# Substitutions in a minibinder against the YbjD Toprim domain

The target is the Toprim domain of the uncharacterized Escherichia coli protein YbjD.

Target sequence: RCWLLVEGETETWVINELARQCGHHFDAEGIKVIEFAQSGLKPLVKFARRMGIEWHVLVDGDEAGKKYAATVRSLLNNDREAEREHLTALP

Starting binder sequence: DREVIRMVERYMERASAILVAAYKLFLRSSKRSKKSAETAKRVLKEVFLEIMEEVLDEAKRSGVEDLEEIKRVLEEEYRRFERELDEERRRFLQ

Here is the predicted structure of the unmutated complex.
């Protein structure tokens, strides 16, 4: 139903554990956590958009995360409202 | 350049694996039909081709000498991707 796109295995574990501590399980709430790795982000976003799948991208605040955020912004044509709905950067 | 060709191959292999995994997740929904499985496959192929075009354009801008080898690698990755999607669709429909 909704795809939460994260960079890798460590981020997947951390975000699932944080959800559990708050009393939530992504699978039970219709949210699928998907690892995009370096080369999968753009293709995954393109696919989700074209299939009408809700999606959100979570990136780290490091240099790699900034590149991923720039990729998402570019795909959204630098629409700031869409950015707030689809992208979260961790400090 | 041989290193550039290797980088392209690795990049496309990773993208392929991620998209195949996404297709598998898409198909596991209880609301997916034979028609939606075909639509998702078509869209994934279109997305993969768009990424291939971008990679080829970047290789051209970078002055890669052996663009034909880049094309060959991209085409082989596409055929492999296509076979993997077909296999996953077939498994789903059984």
């Amino acid at each position: 139903r909704c795809w939460l796109l994260v960079e890798g295995e460590t981020e997947t574990w951390v975000i699932n554990e944080l959800a559990r501590q708050c009393g939530h399980h992504f699978d039970a709430e219709g949210i699928k956590v998907i690892e995009f790795a370096q080369s999968g982000l753009k293709p995954l976003v393109k696919f989700a958009r074209r299939m009408g799948i809700e999606w959100h991208v979570l990136v780290d605040g490091d240099e790699a995360g900034k590149k991923y955020a720039a990729t998402v912004r570019s795909l959204l044509n630098n629409d700031r409202e869409a950015e707030r709905e689809h992208l979260t950067a961790l400090p | 350049d041989r290193e550039v060709i290797r980088m392209v191959e690795r990049y496309m292999e990773r993208a392929s694996a991620i998209l195949v995994a996404a297709y598998k997740l898409f198909l596991r929904s209880s609301k997916r039909s034979k028609k939606s499985a075909e639509t998702a496959k078509r869209v994934l192929k279109e997305v993969f081709l768009e990424i291939m075009e971008e990679v080829l354009d970047e290789a051209k801008r970078s002055g890669v000498e052996d663009l034909e080898e880049i094309k060959r690698v991209l085409e082989e990755e596409y055929r492999r991707f296509e076979r993997e999607l077909d296999e996953e669709r077939r498994r789903f429909l059984q």

All structures and outcomes described here come from computation, not from experiment.

## Design 1: R14E

R14E makes the starting design a far better predicted binder. On binder helix 1, R14 only grazes target Q38 and S39. Glutamate instead rests against target A37 and S39 and hydrogen bonds to both the backbone and the side chain of S39. The likely advantage is that a carboxylate can accept hydrogen bonds from backbone NH and hydroxyl groups, whereas the arginine side chain is a donor. This design becomes the baseline.

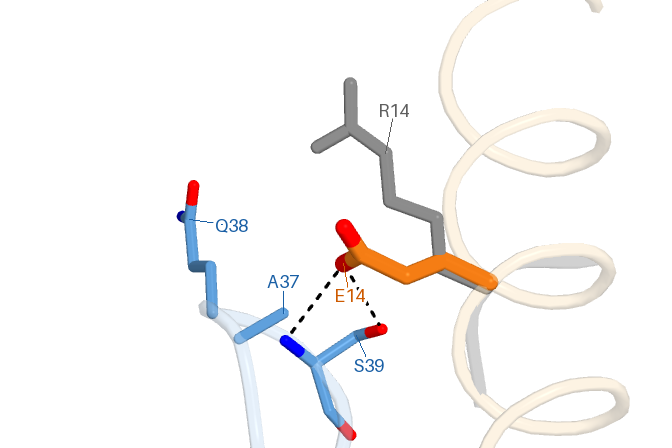
R14E beside target A37, Q38 and S39, with the old side chain in gray, the new one in orange and target residues in blue. Only one of the repeated predictions is pictured each time, with dashes for its possible hydrogen bonds; the text follows the consensus of the predictions, so the two can differ.

## Design 2: V47I

With V47I, computed binding goes down. Binder V47, on helix 2, lies against target P43, K46 and R50. Isoleucine keeps these neighbors and also reaches target F47, but on helix 1, binder Y11 and A15 lose their backbone hydrogen bonds to target S39. The larger side chain may shift how the binder sits, so an added contact need not mean a better fit. The baseline keeps valine.

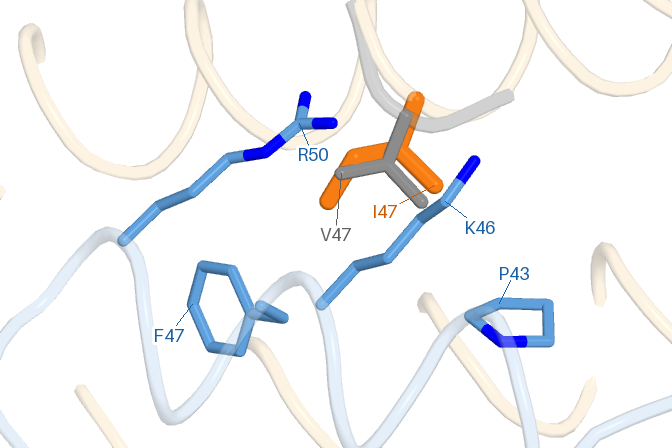
V47I among target P43, K46, F47 and R50.

## Design 3: V43W

V43W underperforms the baseline in silico by a wide margin. Binder V43, on helix 2, nestles among target F47, R50 and M51. The tryptophan variant cannot be placed reliably on the target, so its contacts are unknown. An indole ring is probably too large for a site that valine already fills, and the substitution is dropped.

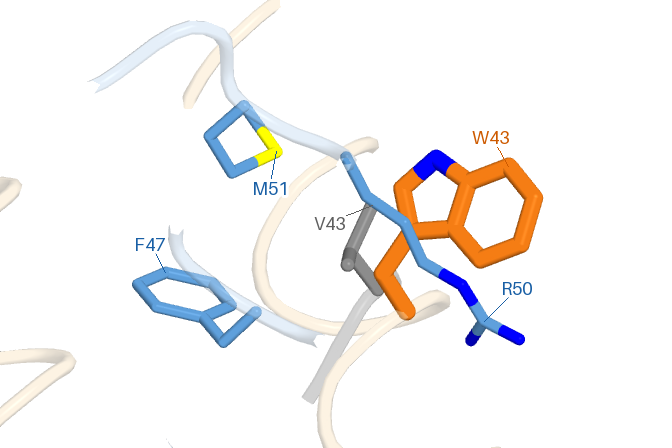
V43W with target F47, R50 and M51.

## Design 4: A22G + L25V + V47I

A22G + L25V + V47I gives a poorer predicted binder than the baseline. On helix 1, removing the methyl group of binder A22 loosens its contact with target W3, while V25 retains the leucine's contacts with target W3, K32 and I34. Binder I47 again reaches target F47. Elsewhere, binder E14 gains a hydrogen bond to the backbone of target Q38, and binder Y11 loses its bond to target S39.

V47I is unfavorable by itself, so this result says little about the other two substitutions. None is kept.

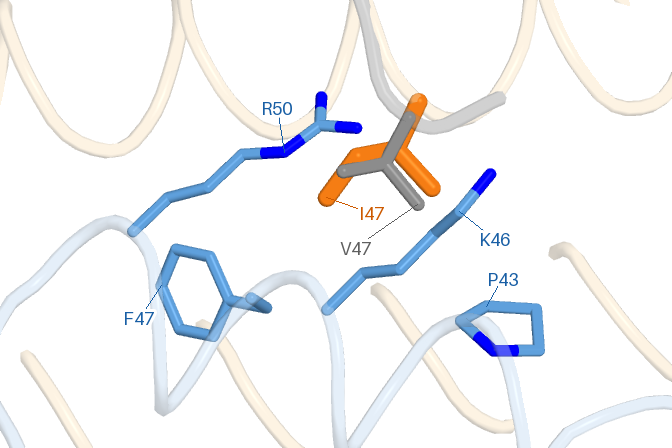
The V47I substitution of this design, with target P43, K46, F47 and R50.

## Design 5: Y11Q

Y11Q leaves computed binding about the same. Binder Y11, on helix 1, leans on target S39 and forms a backbone hydrogen bond to it. Glutamine only brushes S39, and binder A15 also loses its bond to that serine, while binder I18 gains contact with target A37. The aromatic ring thus appears dispensable, and the loss of these same hydrogen bonds is unlikely to explain design 2 fully. The baseline is unchanged.

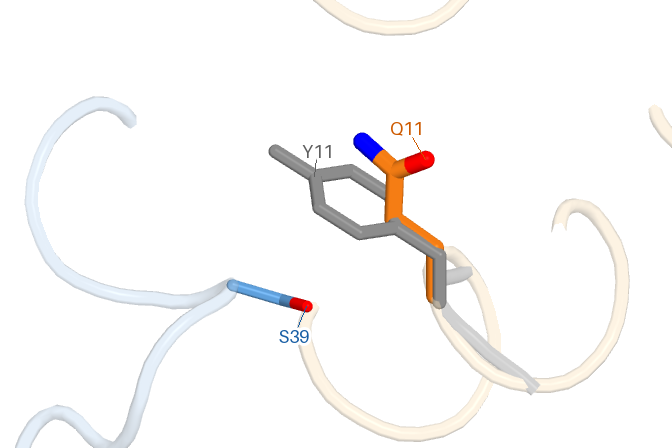
Y11Q next to target S39.

## Design 6: L44F

Computed binding falls sharply with L44F. In the baseline, L44 on binder helix 2 meets the ring of target F47, but the variant yields no dependable model of the complex. Both side chains are hydrophobic, so shape is the likelier problem: a broad, rigid ring may not fit where leucine does. Leucine stays.

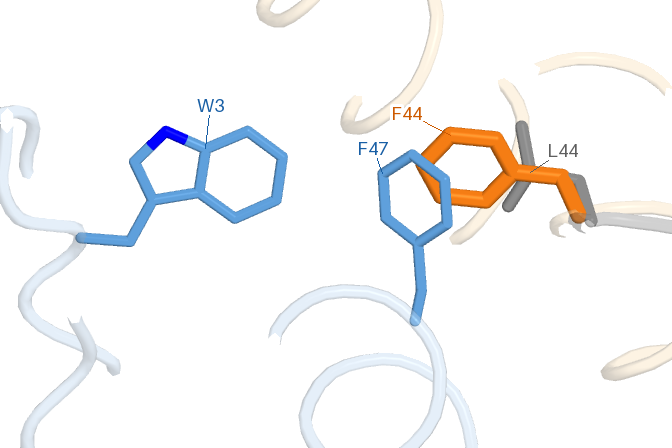
L44F overlaid on the baseline pose, near target W3 and F47.

## Design 7: I18F

I18F underperforms the baseline in silico. Binder I18, on helix 1, contacts target F36, G40 and L44. Phenylalanine keeps these partners and spreads onto target A37 and S39, and binder E46 gains a salt bridge to target R50. However, binder E14 loses its contact with target A37 and its hydrogen bond to the S39 backbone, and binder Y11 loses its bond to S39. The ring plausibly crowds the site that E14 occupies. It is not adopted.

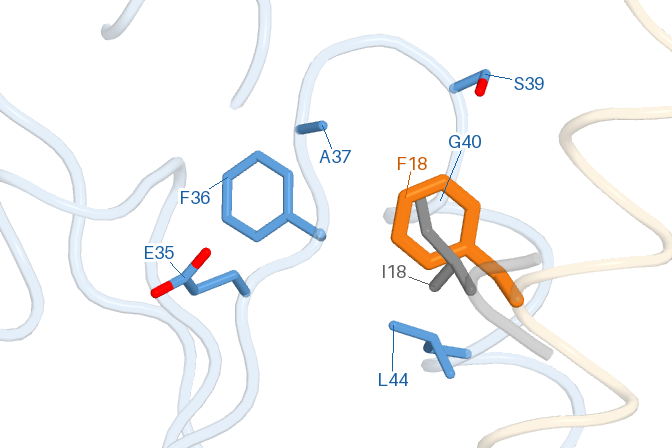
I18F with target F36, A37, S39, G40 and L44.

## Design 8: L19A + L25F + F26L + E50D

L19A + L25F + F26L + E50D is a far poorer predicted binder. In the baseline, helix 1 sets L19 against target P43 and L44, L25 against target W3, K32 and I34, and F26 against target M51 and I53. On helix 2, binder E50 forms salt bridges with target K46 and R50.

No reliable arrangement emerges for the variant. Resizing the hydrophobic side chains could spoil their fit, and aspartate may fall short of the basic residues, but these effects cannot be separated. The baseline stands.

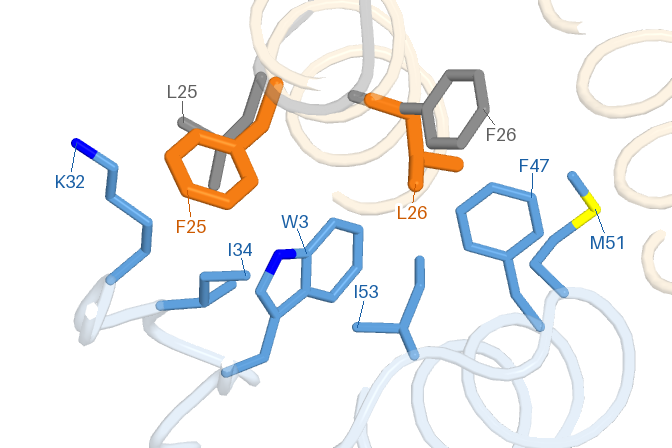
L25F and F26L superimposed on the baseline pose, with target W3, K32, I34, F47, M51 and I53.

## Design 9: I18A + I51T + R80N

I18A + I51T + R80N outperforms the baseline in silico. Binder A18 only skims target F36, G40 and L44, where isoleucine sat firmly. On helix 2, binder I51 contacts target K42 and P43, whereas threonine just grazes P43. Position 80, on helix 3, has no lasting contact with the target before or after.

The contacts become sparser and do not explain the gain. Smaller side chains might let the helices settle more comfortably, but no single substitution can be credited. All three join R14E in the new baseline.

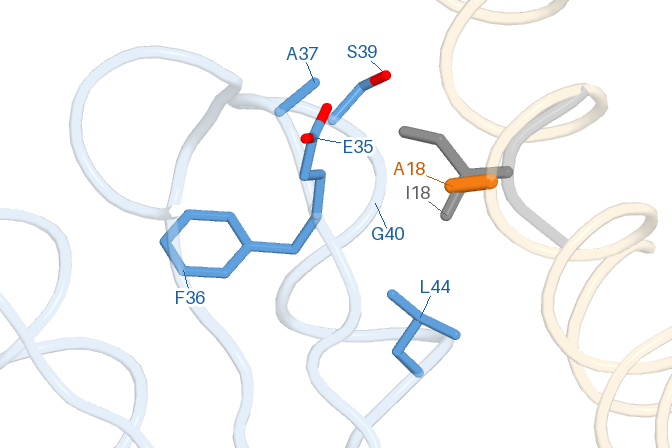
I18A facing target E35, F36, G40 and L44.

## Design 10: E54D

E54D performs about as well as the new baseline in silico. Binder E54, on helix 2, lies along target K42 and forms salt bridges with K42 and K46. The shorter aspartate pairs only with K42, and binder A40 loses contact with target M51. The link from this position to K46 seems expendable, perhaps because binder E50 also pairs with that lysine. The baseline retains glutamate.

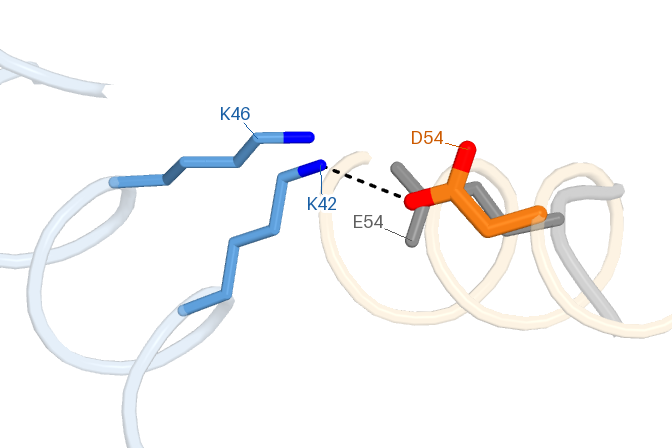
E54D near target K42 and K46.

## Design 11: L19K + F26W + E50K

With L19K + F26W + E50K, computed binding drops steeply. The variant has no trustworthy placement, so only the old contacts offer clues. Binder K19 would bring a charge to nonpolar target P43 and L44, and W26 would add bulk beside target M51 and I53. Binder K50 would turn attraction to target K46 and R50 into repulsion. Any of these could contribute, and none is carried forward.

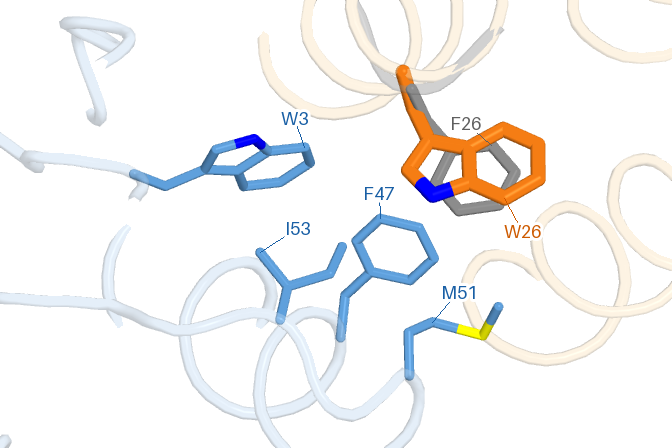
F26W overlaid on the baseline pose, with target W3, F47, M51 and I53.

## Design 12: Y11A + L44Y + E46D

Y11A + L44Y + E46D greatly underperforms the baseline in silico. Before substitution, binder Y11 contacts target S39, binder L44 contacts target F47, and E46 on helix 2 hardly reaches target R50. Afterward, the position of the binder is uncertain. L44Y is the leading suspect because a similar ring is damaging by itself in design 6, although tyrosine is not tested alone. The set is discarded.

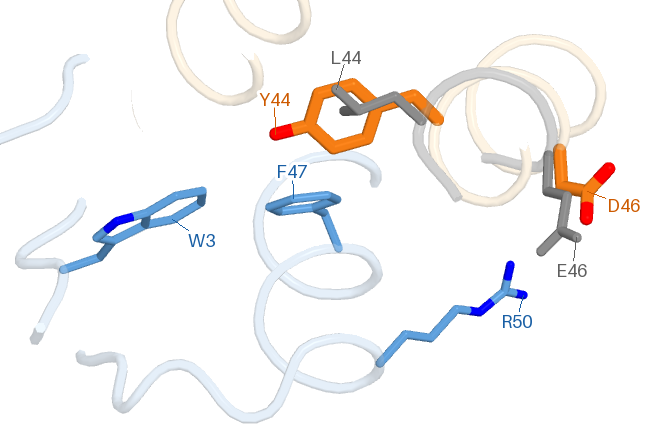
L44Y and E46D with target W3, F47 and R50.

## Design 13: A22E + F26M + E50Y

A22E + F26M + E50Y makes a much poorer predicted binder. Glutamate puts a charge where binder A22 meets target W3, and flexible methionine replaces the ring that rests on target M51 and I53. Tyrosine cannot reproduce the salt bridges from binder E50 to target K46 and R50. With no credible model of the complex, each remains only a possible cause. The baseline is retained.

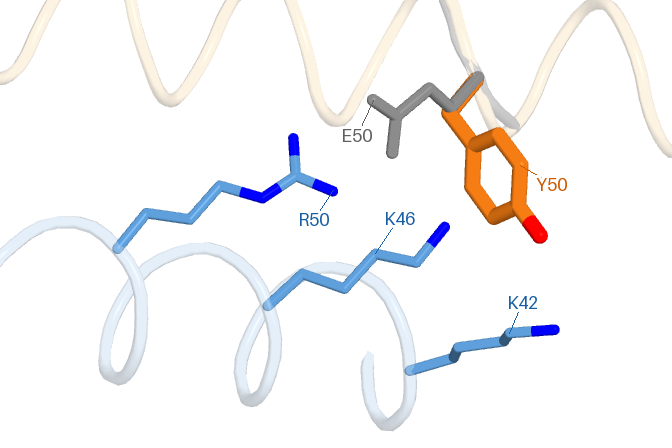
E50Y placed on the baseline pose, beside target K42, K46 and R50.

## Design 14: Y11T + L19I + A40L

Computed binding is far lower for Y11T + L19I + A40L. In the baseline, binder Y11 meets target S39, binder L19 meets target P43 and L44, and A40 on helix 2 sits close against target F47 and M51. The variant's contacts cannot be assigned with confidence. Leucine may overfill the space at position 40, though the beta-branched residues introduced into helix 1 could also matter. None enters the baseline.

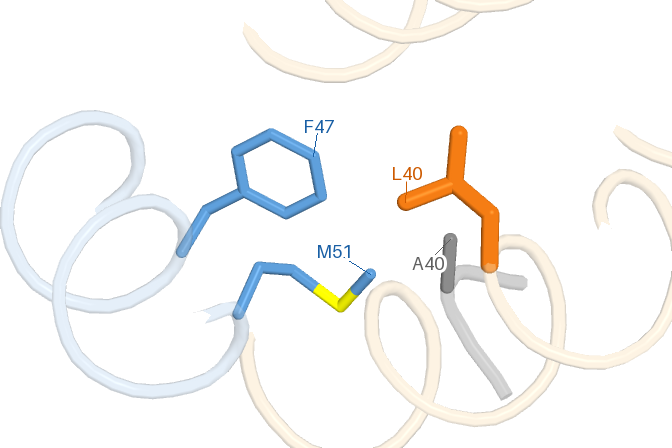
A40L next to target F47 and M51.

## Design 15: I5V + A21N + L25V + E53Q

With I5V + A21N + L25V + E53Q, computed binding goes up. In the current baseline, binder L25 rests only on target I34, whereas V25 contacts target W3, K32 and I34. Nearby on helix 1, N21 lightly touches target I34, where alanine had no steady contact. Binder positions 5 and 53 make no persistent contact either way. Binder A18 settles onto target F36, while binder A40 loses target M51.

A closer fit of helix 1 against the target's strands is a reasonable inference, but L25V also appears in the unfavorable design 4 and is never tested alone. All four substitutions pass into the baseline.

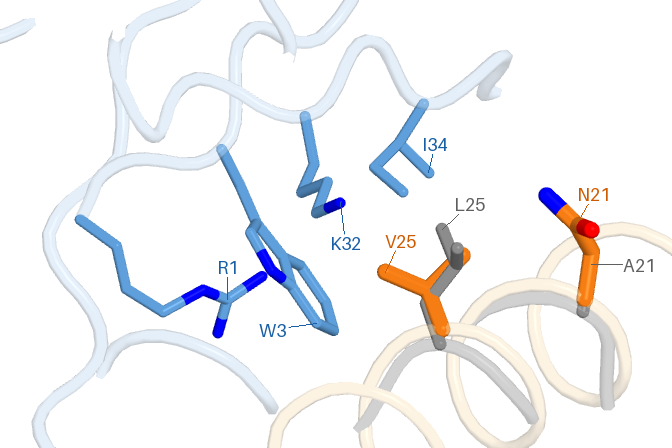
L25V and A21N with target R1, W3, K32 and I34.

## Design 16: A18P + A40N + E46V + E50R

A18P + A40N + E46V + E50R underperforms heavily in silico, and its bound geometry is unresolved. Proline probably distorts helix 1 where binder A18 meets target F36, and asparagine adds a polar group where binder A40 meets target F47. E46V removes an acid near target R50, while E50R reverses the charge facing target K46 and R50. Their individual costs are unknown, and the baseline stays as it is.

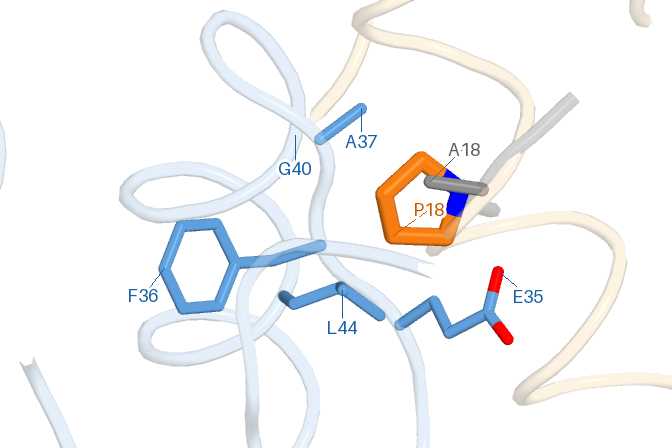
A18P superimposed on the baseline pose, with target E35, F36, A37, G40 and L44.

## Design 17: V47L

V47L is about as good a predicted binder as the baseline. Leucine keeps the contacts with target P43 and K46 and trades target R50 for F47. Binder F26 also reaches target F47, while binder E54 loses its salt bridge to target K46, so gains and losses may cancel. Isoleucine is the same size yet unfavorable in design 2, which could reflect its branching or the different baseline. Valine is kept.

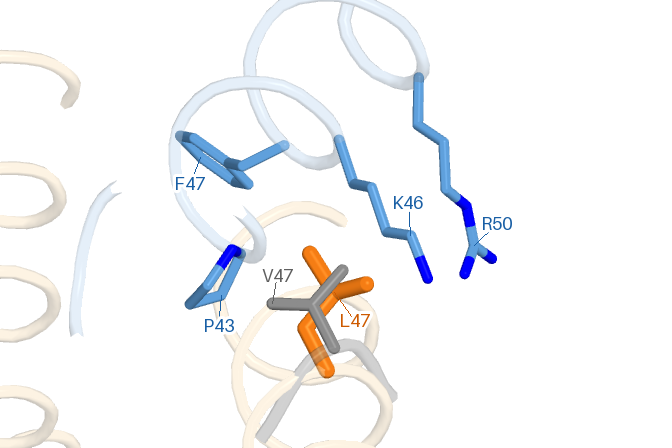
V47L among target P43, K46, F47 and R50.

## The final design

Design 15 is the best overall and a far better predicted binder than the start, with a confidently modelled interface. It carries I5V + R14E + I18A + A21N + L25V + I51T + E53Q + R80N.

Final binder sequence: DREVVRMVERYMEEASAALVNAYKVFLRSSKRSKKSAETAKRVLKEVFLETMQEVLDEAKRSGVEDLEEIKRVLEEEYRNFERELDEERRRFLQ

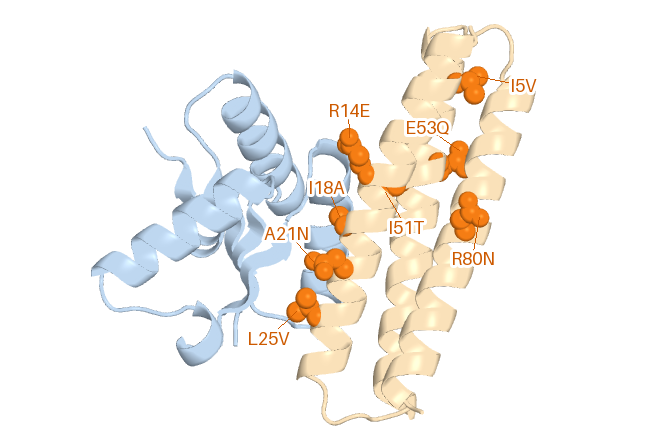
The final complex, with the target in pale blue, the binder in pale orange and side chains that differ from the start as orange spheres.

## What this target wants from a binder

The predictions favor a closely fitted hydrophobic face built mostly from small and medium side chains. On binder helix 1, A18 and L19 cover target F36, P43 and L44, while A22, V25 and F26 cover target W3, K32, I34, M51 and I53. On helix 2, A40, V43 and L44 surround target F47, with binder T39 against target M51 and binder V47 against target P43.

Polar interactions flank this face. Binder Y11 and A15 make backbone hydrogen bonds to target S39, and binder S29 bonds to target R1. Glutamate at binder position 14 gives the only predicted gain traced to a single substitution, although its hydrogen bonds to S39 are not among the steady contacts of the final model. Acids at binder positions 50 and 54 complement target K42, K46 and R50, and aspartate is tolerated at 54.

The predictions disfavor aromatic rings at binder positions 43 and 44 most clearly, and to a lesser degree phenylalanine at 18 and isoleucine at 47. They also support keeping binder L19, F26, A40 and E50, with less certainty because these change only in combination. Across the interface, computed binding appears to depend more on side chain shape and chemical match than on adding contacts.